An Antibody Fv on the Surface of Small Nuclear Ribonucleoprotein F

The target is small nuclear ribonucleoprotein F, a component of the ring of Sm proteins at the core of spliceosomal particles. The binder, an antibody Fv, covers a surface built largely from the target's strands. Tyr35, Val37, Ser38, Val39 and Asp40 run through its middle, with Thr18, Gly19 and Lys20 alongside. A helix contributes Lys11 and Asn15 at one edge, and Gly41 and Tyr42 form a loop at another. The patch is therefore mixed: greasy and aromatic in places, polar in others, with both positive and negative charges.

The structures and the outcomes here are all computed, none of them measured, so every statement about binding strength is a prediction.

Target sequence: EDPRNLPLNPKPFLNGLTGKPVMVKLKWGMEYKGYLVSVDGYMNMQLANTEEYIDGALSGHLGEVLIRCNNVLYIRGVEEEEEDGEMRE

Starting design, heavy chain then light chain: VH: QVQLVESGAEVKKPGSSVKVSCKASGGTLRNSGVSWVRQAPGRGLEWMGRFLLFISRPNYAQNFPGRVTITADKSTSTVYMELRSLTSDDTAVYYCARQQGGYYMDVWGQGTMVTVSS VL: AIRMTQSPSTLSASVGDRVTITCRASQTIFDDLAWYQQKPGKAPKLLIYDATSLQSGVPSRFSGSGSGTEFTLTISSLQPDDFATYYCQQYDFTSPYTFGQGTRLEIK

Residues are numbered sequentially along each chain, not by an antibody numbering scheme. In the starting design, heavy-chain Phe54 and Ile55 pack on the strands, while heavy-chain Tyr103 reaches Asn15, Thr18 and Ser38. Light-chain Asp31, Asp32 and Asp50 all pair with the target's Lys11, and light-chain Phe30 and Phe93 cover the Asp40 to Tyr42 side. This design is the first "current lead". Each mutant is compared with the current lead and replaces it only if predicted to be better.

1. There is reason to expect that swapping heavy-chain tyrosine 103 to threonine makes binding to the target neither stronger nor weaker. The current lead stays. Tyr103 sits in the third heavy-chain loop, where it packs on the target's Asn15, Thr18 and Ser38 and its side chain hydrogen-bonds to the backbone of Val39. Thr103 keeps no lasting contact with the target. Losing so much at so little predicted cost suggests that the tyrosine's contacts contribute little on balance.

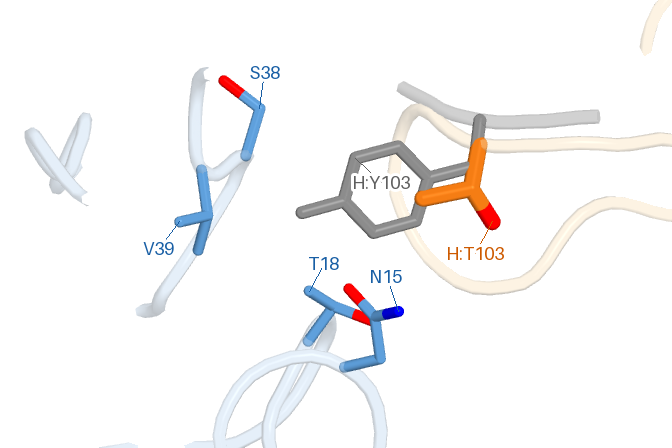
Heavy-chain tyrosine 103 (gray) and its threonine replacement (orange), with target residues Asn15, Thr18, Ser38 and Val39 in blue. Throughout, dashed lines are the polar contacts of just the one model drawn; the description keeps to bonds found in a majority of the models.

2. The swap of heavy-chain phenylalanine 54 to tyrosine is likely a setback, so the current lead is kept. Phe54, in the second heavy-chain loop, packs on the target's Gly19, Tyr35 and Val37. With tyrosine there, the model no longer settles on a reliable placement of the antibody, so no new contacts can be described. The two side chains differ by one hydroxyl, and a plausible inference is that this polar group is unwelcome in a greasy contact.

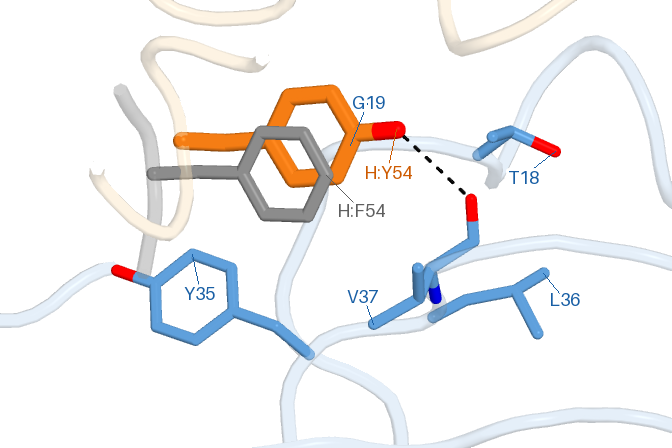
Heavy-chain phenylalanine 54 and its tyrosine replacement, with target residues Thr18, Gly19, Tyr35, Leu36 and Val37.

3. Once heavy-chain tyrosine 103 is swapped to leucine, affinity is predicted to be higher, and this mutant becomes the current lead. Leu103 still packs on the target's Asn15, Thr18 and Ser38 but gives up the hydrogen bond to the backbone of Val39. The light chain also resettles: Asp31 now hydrogen-bonds to the backbone of Gly41, while Asp32 loses its salt bridge with Lys11 and lies near the like-charged Asp40. The likely benefit at position 103 is a compact, greasy side chain that keeps the packing without a polar group to satisfy.

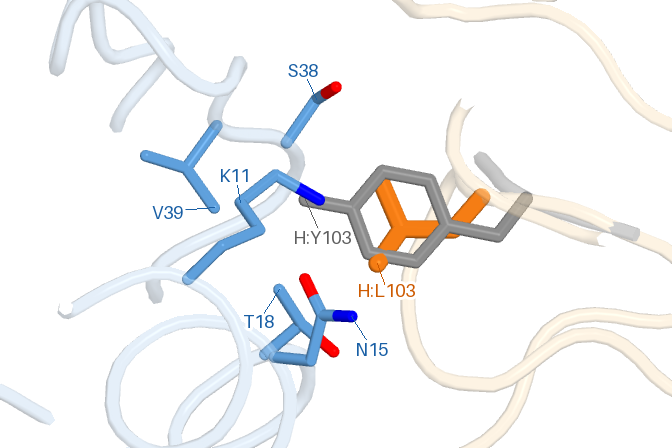
Heavy-chain tyrosine 103 and its leucine replacement, with target residues Lys11, Asn15, Thr18, Ser38 and Val39.

4. There is reason to expect that swapping heavy-chain asparagine 31 to serine makes binding to the target neither stronger nor weaker. The current lead, with Leu103, stays. Asn31, in the first heavy-chain loop, packs on the target's Gly19 and Lys20 and hydrogen-bonds to both the backbone of Gly19 and Glu80. Ser31 retains everything except the bond to Glu80. That bond is probably worth little, and a small polar side chain seems to be enough here.

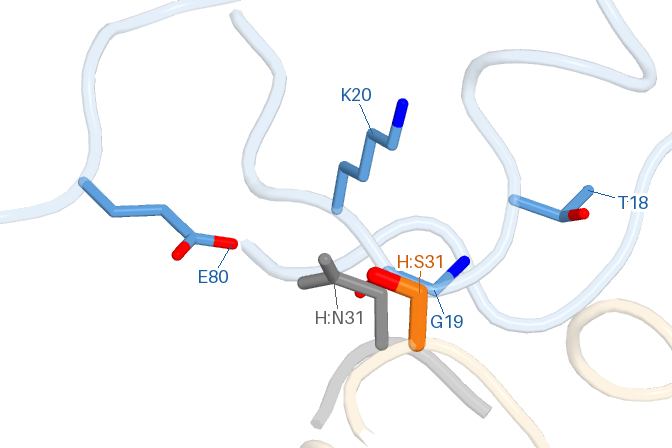
Heavy-chain asparagine 31 and its serine replacement, with target residues Thr18, Gly19, Lys20 and Glu80.

5. The swap of heavy-chain tyrosine 104 to histidine is likely a wash, and the current lead is unchanged. Tyr104 lies at the rim of the interface, where it only grazes the target's Asn15. His104 makes no lasting contact, and light-chain Asp50 loses its packing on Lys11. A residue with so slight a hold on the target probably has little to lose.

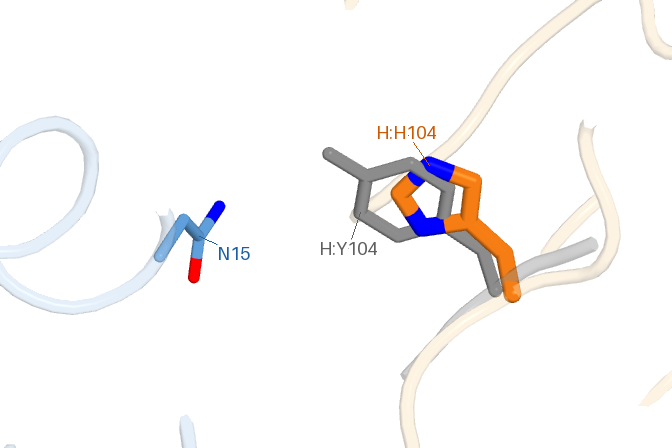
Heavy-chain tyrosine 104 and its histidine replacement, with target residue Asn15.

6. Once heavy-chain glycine 102 is swapped to tryptophan, affinity is predicted to be much lower, and the mutant is set aside. Gly102 lies in the third heavy-chain loop, where its backbone hydrogen-bonds to the backbone of the target's Val37. With tryptophan, the predicted complex is too uncertain to read. The probable cause is bulk: the largest of the natural side chains is placed where the loop's own backbone meets the target.

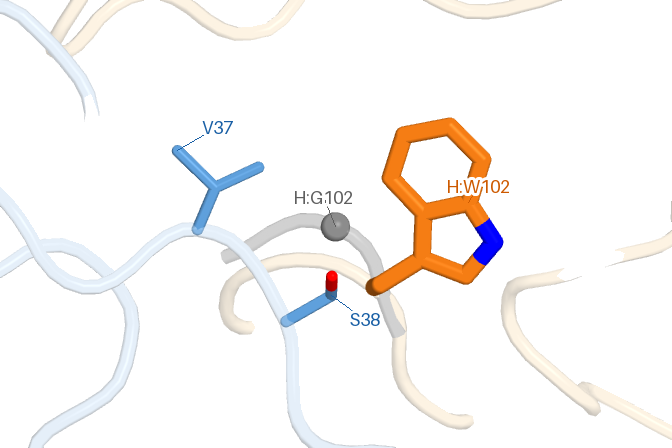
Heavy-chain glycine 102 and its tryptophan replacement, with target residues Val37 and Ser38.

7. There is reason to expect that swapping heavy-chain phenylalanine 54 to methionine makes binding to the target much weaker. The current lead holds. Phe54 packs on the target's Gly19, Tyr35 and Val37, and no trustworthy arrangement is predicted once methionine takes its place. Methionine is greasy but flexible and not aromatic, which suggests that greasiness alone does not meet the need at this position.

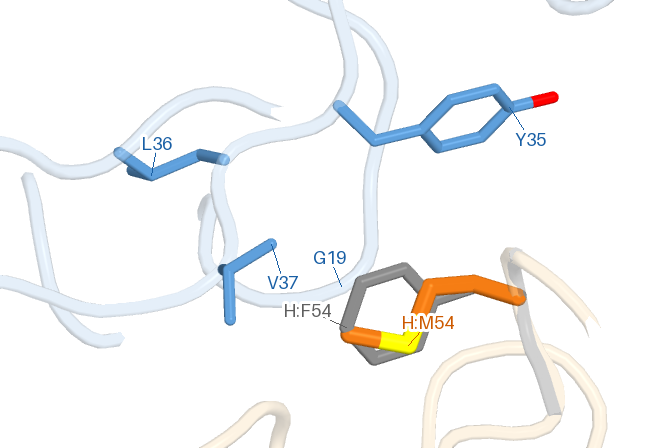
Heavy-chain phenylalanine 54 and its methionine replacement, with target residues Gly19, Tyr35, Leu36 and Val37.

8. The swap of heavy-chain leucine 52 to glycine is likely a large setback, and it is not carried forward. Leu52 belongs to the second heavy-chain loop but makes only a glancing contact with the target's Val37. The glycine mutant has no dependable predicted pose. So slight a contact does not explain so large a loss. Glycine removes the side chain and loosens the backbone, so the harm may lie within the antibody loop itself.

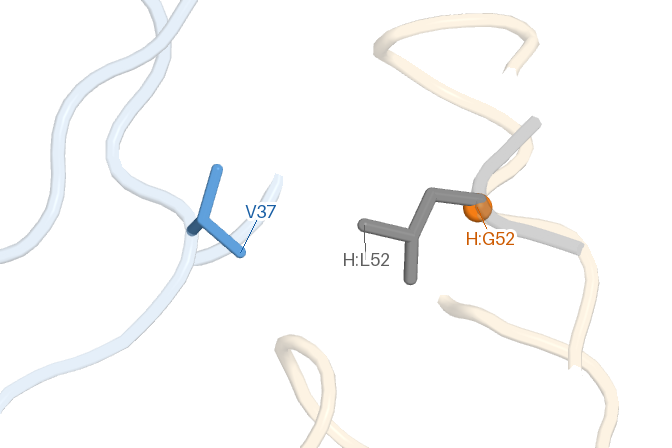
Heavy-chain leucine 52 and its glycine replacement, the mutant laid onto the earlier design's pose, with target residue Val37.

9. Once heavy-chain glycine 101 is swapped to serine, affinity is predicted to be much lower, and the current lead remains in place. Gly101, next to Gly102 in the third heavy-chain loop, lies lightly against the target's Thr18, Gly19 and Val37. With serine, the model gives no pose that can be relied on. Serine is small, so the likely inference is that this spot has very little room, or that the loop needs glycine's freedom.

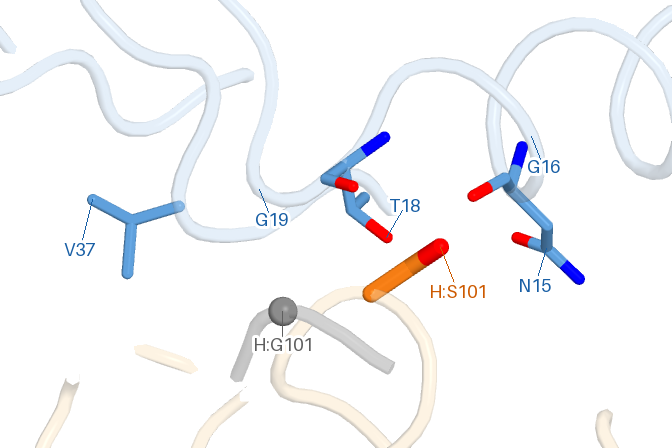
Heavy-chain glycine 101 and its serine replacement, the mutant laid onto the earlier design's pose, with target residues Asn15, Gly16, Thr18, Gly19 and Val37.

10. There is reason to expect that swapping heavy-chain glycine 102 to valine makes binding to the target neither stronger nor weaker. The current lead stays. The backbone-to-backbone hydrogen bond with the target's Val37 disappears, and Val102 packs on Val37 and Ser38 instead. The whole pose shifts: heavy-chain Arg30 reaches Glu80 and heavy-chain Gln100 bonds to the backbone of Gly16, while Leu103 loses its packing on Thr18 and Ser38. Gains and losses appear to cancel.

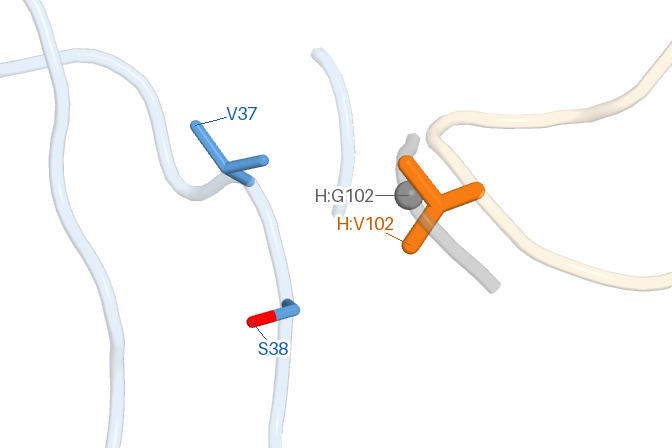
Heavy-chain glycine 102 and its valine replacement, with target residues Val37 and Ser38.

11. The swap of heavy-chain phenylalanine 54 to leucine is likely a large setback, and the current lead is retained. Once more the packing on the target's Gly19, Tyr35 and Val37 is at stake, and once more the predicted complex loses its definition. Leucine is greasy but lacks a ring, so the inference drawn from methionine applies equally here.

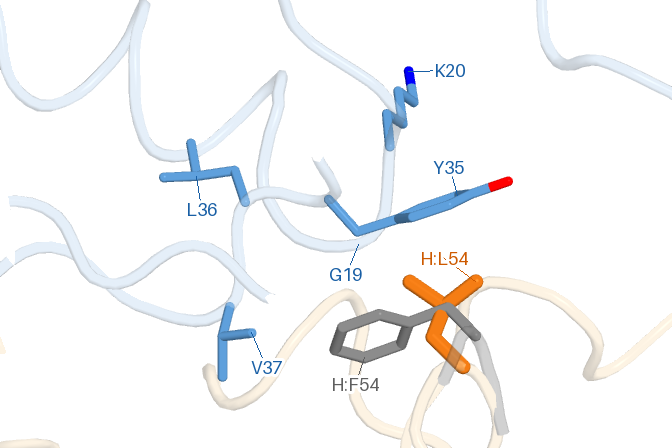
Heavy-chain phenylalanine 54 and its leucine replacement, with target residues Gly19, Lys20, Tyr35, Leu36 and Val37.

12. Once light-chain tyrosine 49 is swapped to histidine, affinity is predicted to be unchanged, and so is the current lead. Tyr49 is a framework residue that just brushes the target's Asn15. His49 has no steady contact, and light-chain Asp50 stops packing on Lys11. As with heavy-chain position 104, the original contact is probably too slight to matter much.

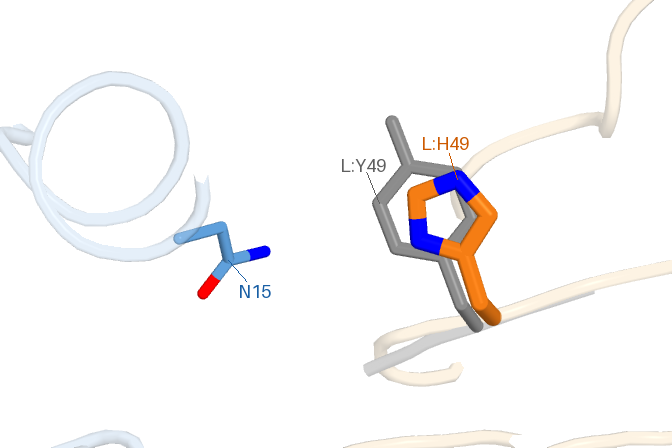
Light-chain tyrosine 49 and its histidine replacement, with target residue Asn15.

13. There is reason to expect that swapping heavy-chain phenylalanine 54 to tyrosine, now alongside Leu103, makes binding to the target much weaker. The current lead stays. The same swap was tried earlier on the starting design, and its predicted cost is larger in this background. Again no clear pose emerges to replace the packing on the target's Gly19, Tyr35 and Val37. The added hydroxyl remains the likeliest culprit, though the contacts do not show why the penalty grows.

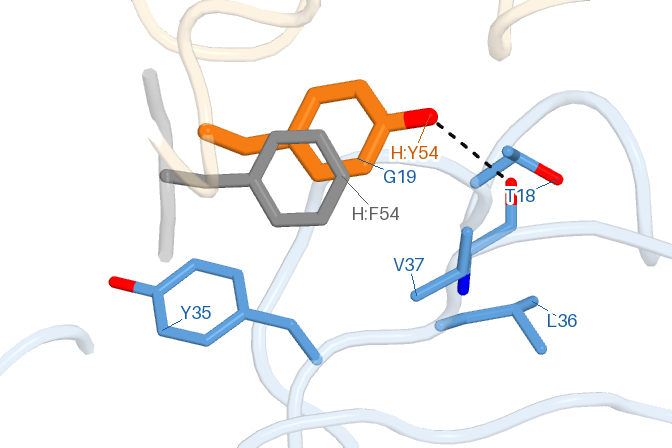
Heavy-chain phenylalanine 54 and its tyrosine replacement in the Leu103 background, with target residues Thr18, Gly19, Tyr35, Leu36 and Val37.

14. The swap of light-chain aspartate 32 to serine is likely an improvement, and this mutant becomes the current lead. In the previous lead, Asp32, in the first light-chain loop, sits near the target's Asp40, negative beside negative. Ser32 is neutral and makes only a light contact with Asp40. Heavy-chain Arg57 loses its salt bridge with Glu64, yet the prediction still improves. Relief from charge repulsion is the natural inference.

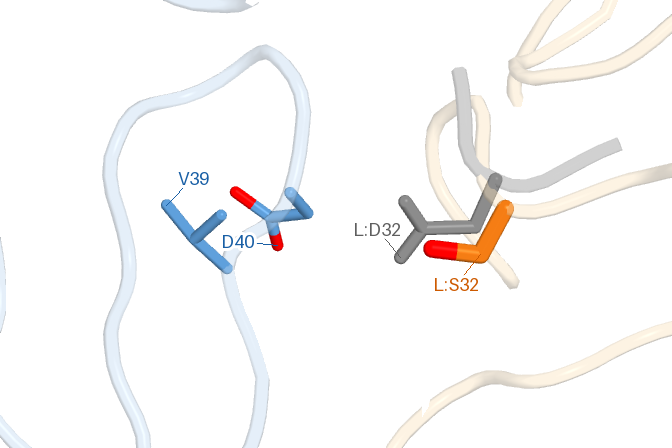
Light-chain aspartate 32 and its serine replacement, with target residues Val39 and Asp40.

15. Once light-chain serine 32 is swapped to lysine, affinity is predicted to be much lower, and the current lead, with Ser32, is kept. On paper the contacts look richer: Lys32 hydrogen-bonds to the backbone of the target's Val39 and packs on Asp40, and light-chain Asp31 regains a salt bridge with Lys11. Against this, Asp31 loses its bond to the backbone of Gly41, heavy-chain Arg57 its bond to Asn49, and light-chain Phe93 its packing on Asn44. These contacts do not explain a loss of this size.

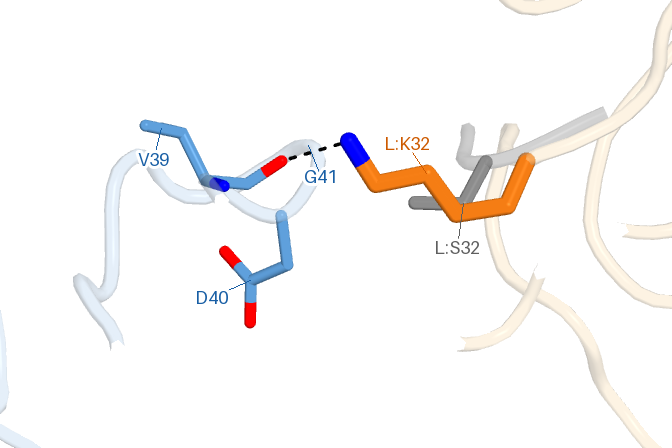
Light-chain serine 32 and its lysine replacement, with target residues Val39, Asp40 and Gly41.

16. There is reason to expect that swapping light-chain phenylalanine 30 to isoleucine makes binding to the target much stronger, and this mutant becomes the current lead. Phe30, in the first light-chain loop, packs only on the target's Tyr42. Ile30 packs on Asp40, Gly41 and Tyr42, and light-chain Phe93 adds packing on Val39 and Asp40. A smaller, branched side chain probably lets this edge of the light chain fit more closely.

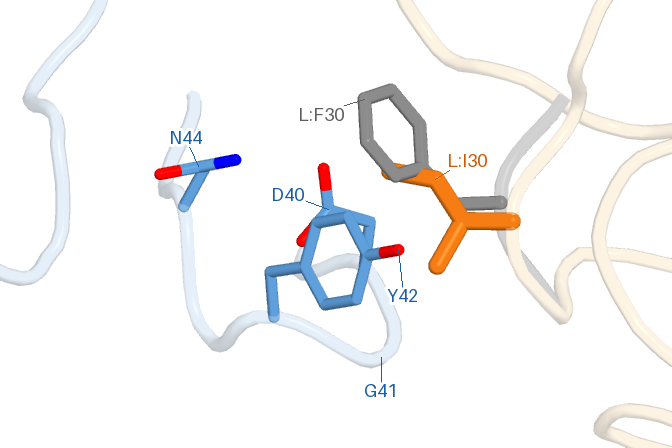
Light-chain phenylalanine 30 and its isoleucine replacement, with target residues Asp40, Gly41, Tyr42 and Asn44.

17. The swap of light-chain serine 32 to methionine is likely a wash, and the current lead keeps its serine. Ser32 touches the target's Asp40 only lightly, whereas Met32 packs on both Val39 and Asp40. The extra contact brings no predicted gain, perhaps because a long, flexible side chain gives up freedom in order to make it.

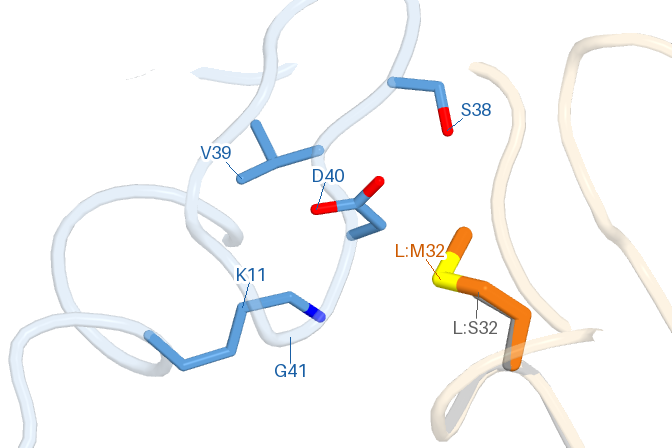
Light-chain serine 32 and its methionine replacement, with target residues Lys11, Ser38, Val39, Asp40 and Gly41.

The best design overall is the mutant from paragraph 16. It carries three swaps from the start: heavy-chain tyrosine 103 to leucine, light-chain aspartate 32 to serine, and light-chain phenylalanine 30 to isoleucine. Its predicted binding is much stronger than that of the starting design, and its modelled interface is well defined.

Final design, heavy chain then light chain: VH: QVQLVESGAEVKKPGSSVKVSCKASGGTLRNSGVSWVRQAPGRGLEWMGRFLLFISRPNYAQNFPGRVTITADKSTSTVYMELRSLTSDDTAVYYCARQQGGLYMDVWGQGTMVTVSS VL: AIRMTQSPSTLSASVGDRVTITCRASQTIIDSLAWYQQKPGKAPKLLIYDATSLQSGVPSRFSGSGSGTEFTLTISSLQPDDFATYYCQQYDFTSPYTFGQGTRLEIK

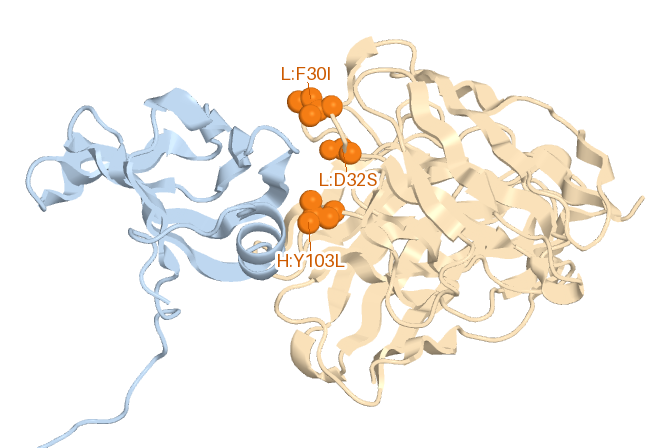
The whole final complex, with the target in pale blue, the binder in pale orange, and the side chains that differ from the start as orange spheres.

What this target wants from a binder, as far as the predictions go, is a few well-fitted greasy contacts with restrained polar ones around them. Heavy-chain position 54 is the firmest requirement. It faces the target's Gly19, Tyr35 and Val37, and the predictions favor phenylalanine over tyrosine, methionine and leucine: an aromatic ring without a hydroxyl. Position 103, over Asn15, Thr18 and Ser38, favors leucine, with tyrosine and threonine roughly level behind it.

The neighboring glycines call for caution. At heavy-chain 101 even serine is predicted to be costly. At 102 valine is tolerated through a shifted pose, but tryptophan is not. Heavy-chain Leu52 is also best left alone, at least against glycine, although it hardly meets the target. At heavy-chain 31, asparagine and serine serve about equally well beside Gly19 and Lys20.

On the light chain, position 30 favors isoleucine over phenylalanine against Asp40, Gly41 and Tyr42. Position 32, near Asp40, favors a neutral side chain: serine and methionine come out level, aspartate is less favorable, and lysine is much less so, for reasons the contacts leave open. Light-chain Asp50 pairs with the target's Lys11 in the final model, but no swap tests its worth. Histidine at heavy-chain 104 or light-chain 49 changes little, so the rim near Asn15 looks permissive. The things to avoid are bulk at the tight glycines, polar or ringless replacements at heavy-chain 54, and charge at light-chain 32. A longer list of contacts is not, by itself, a sign of stronger predicted binding.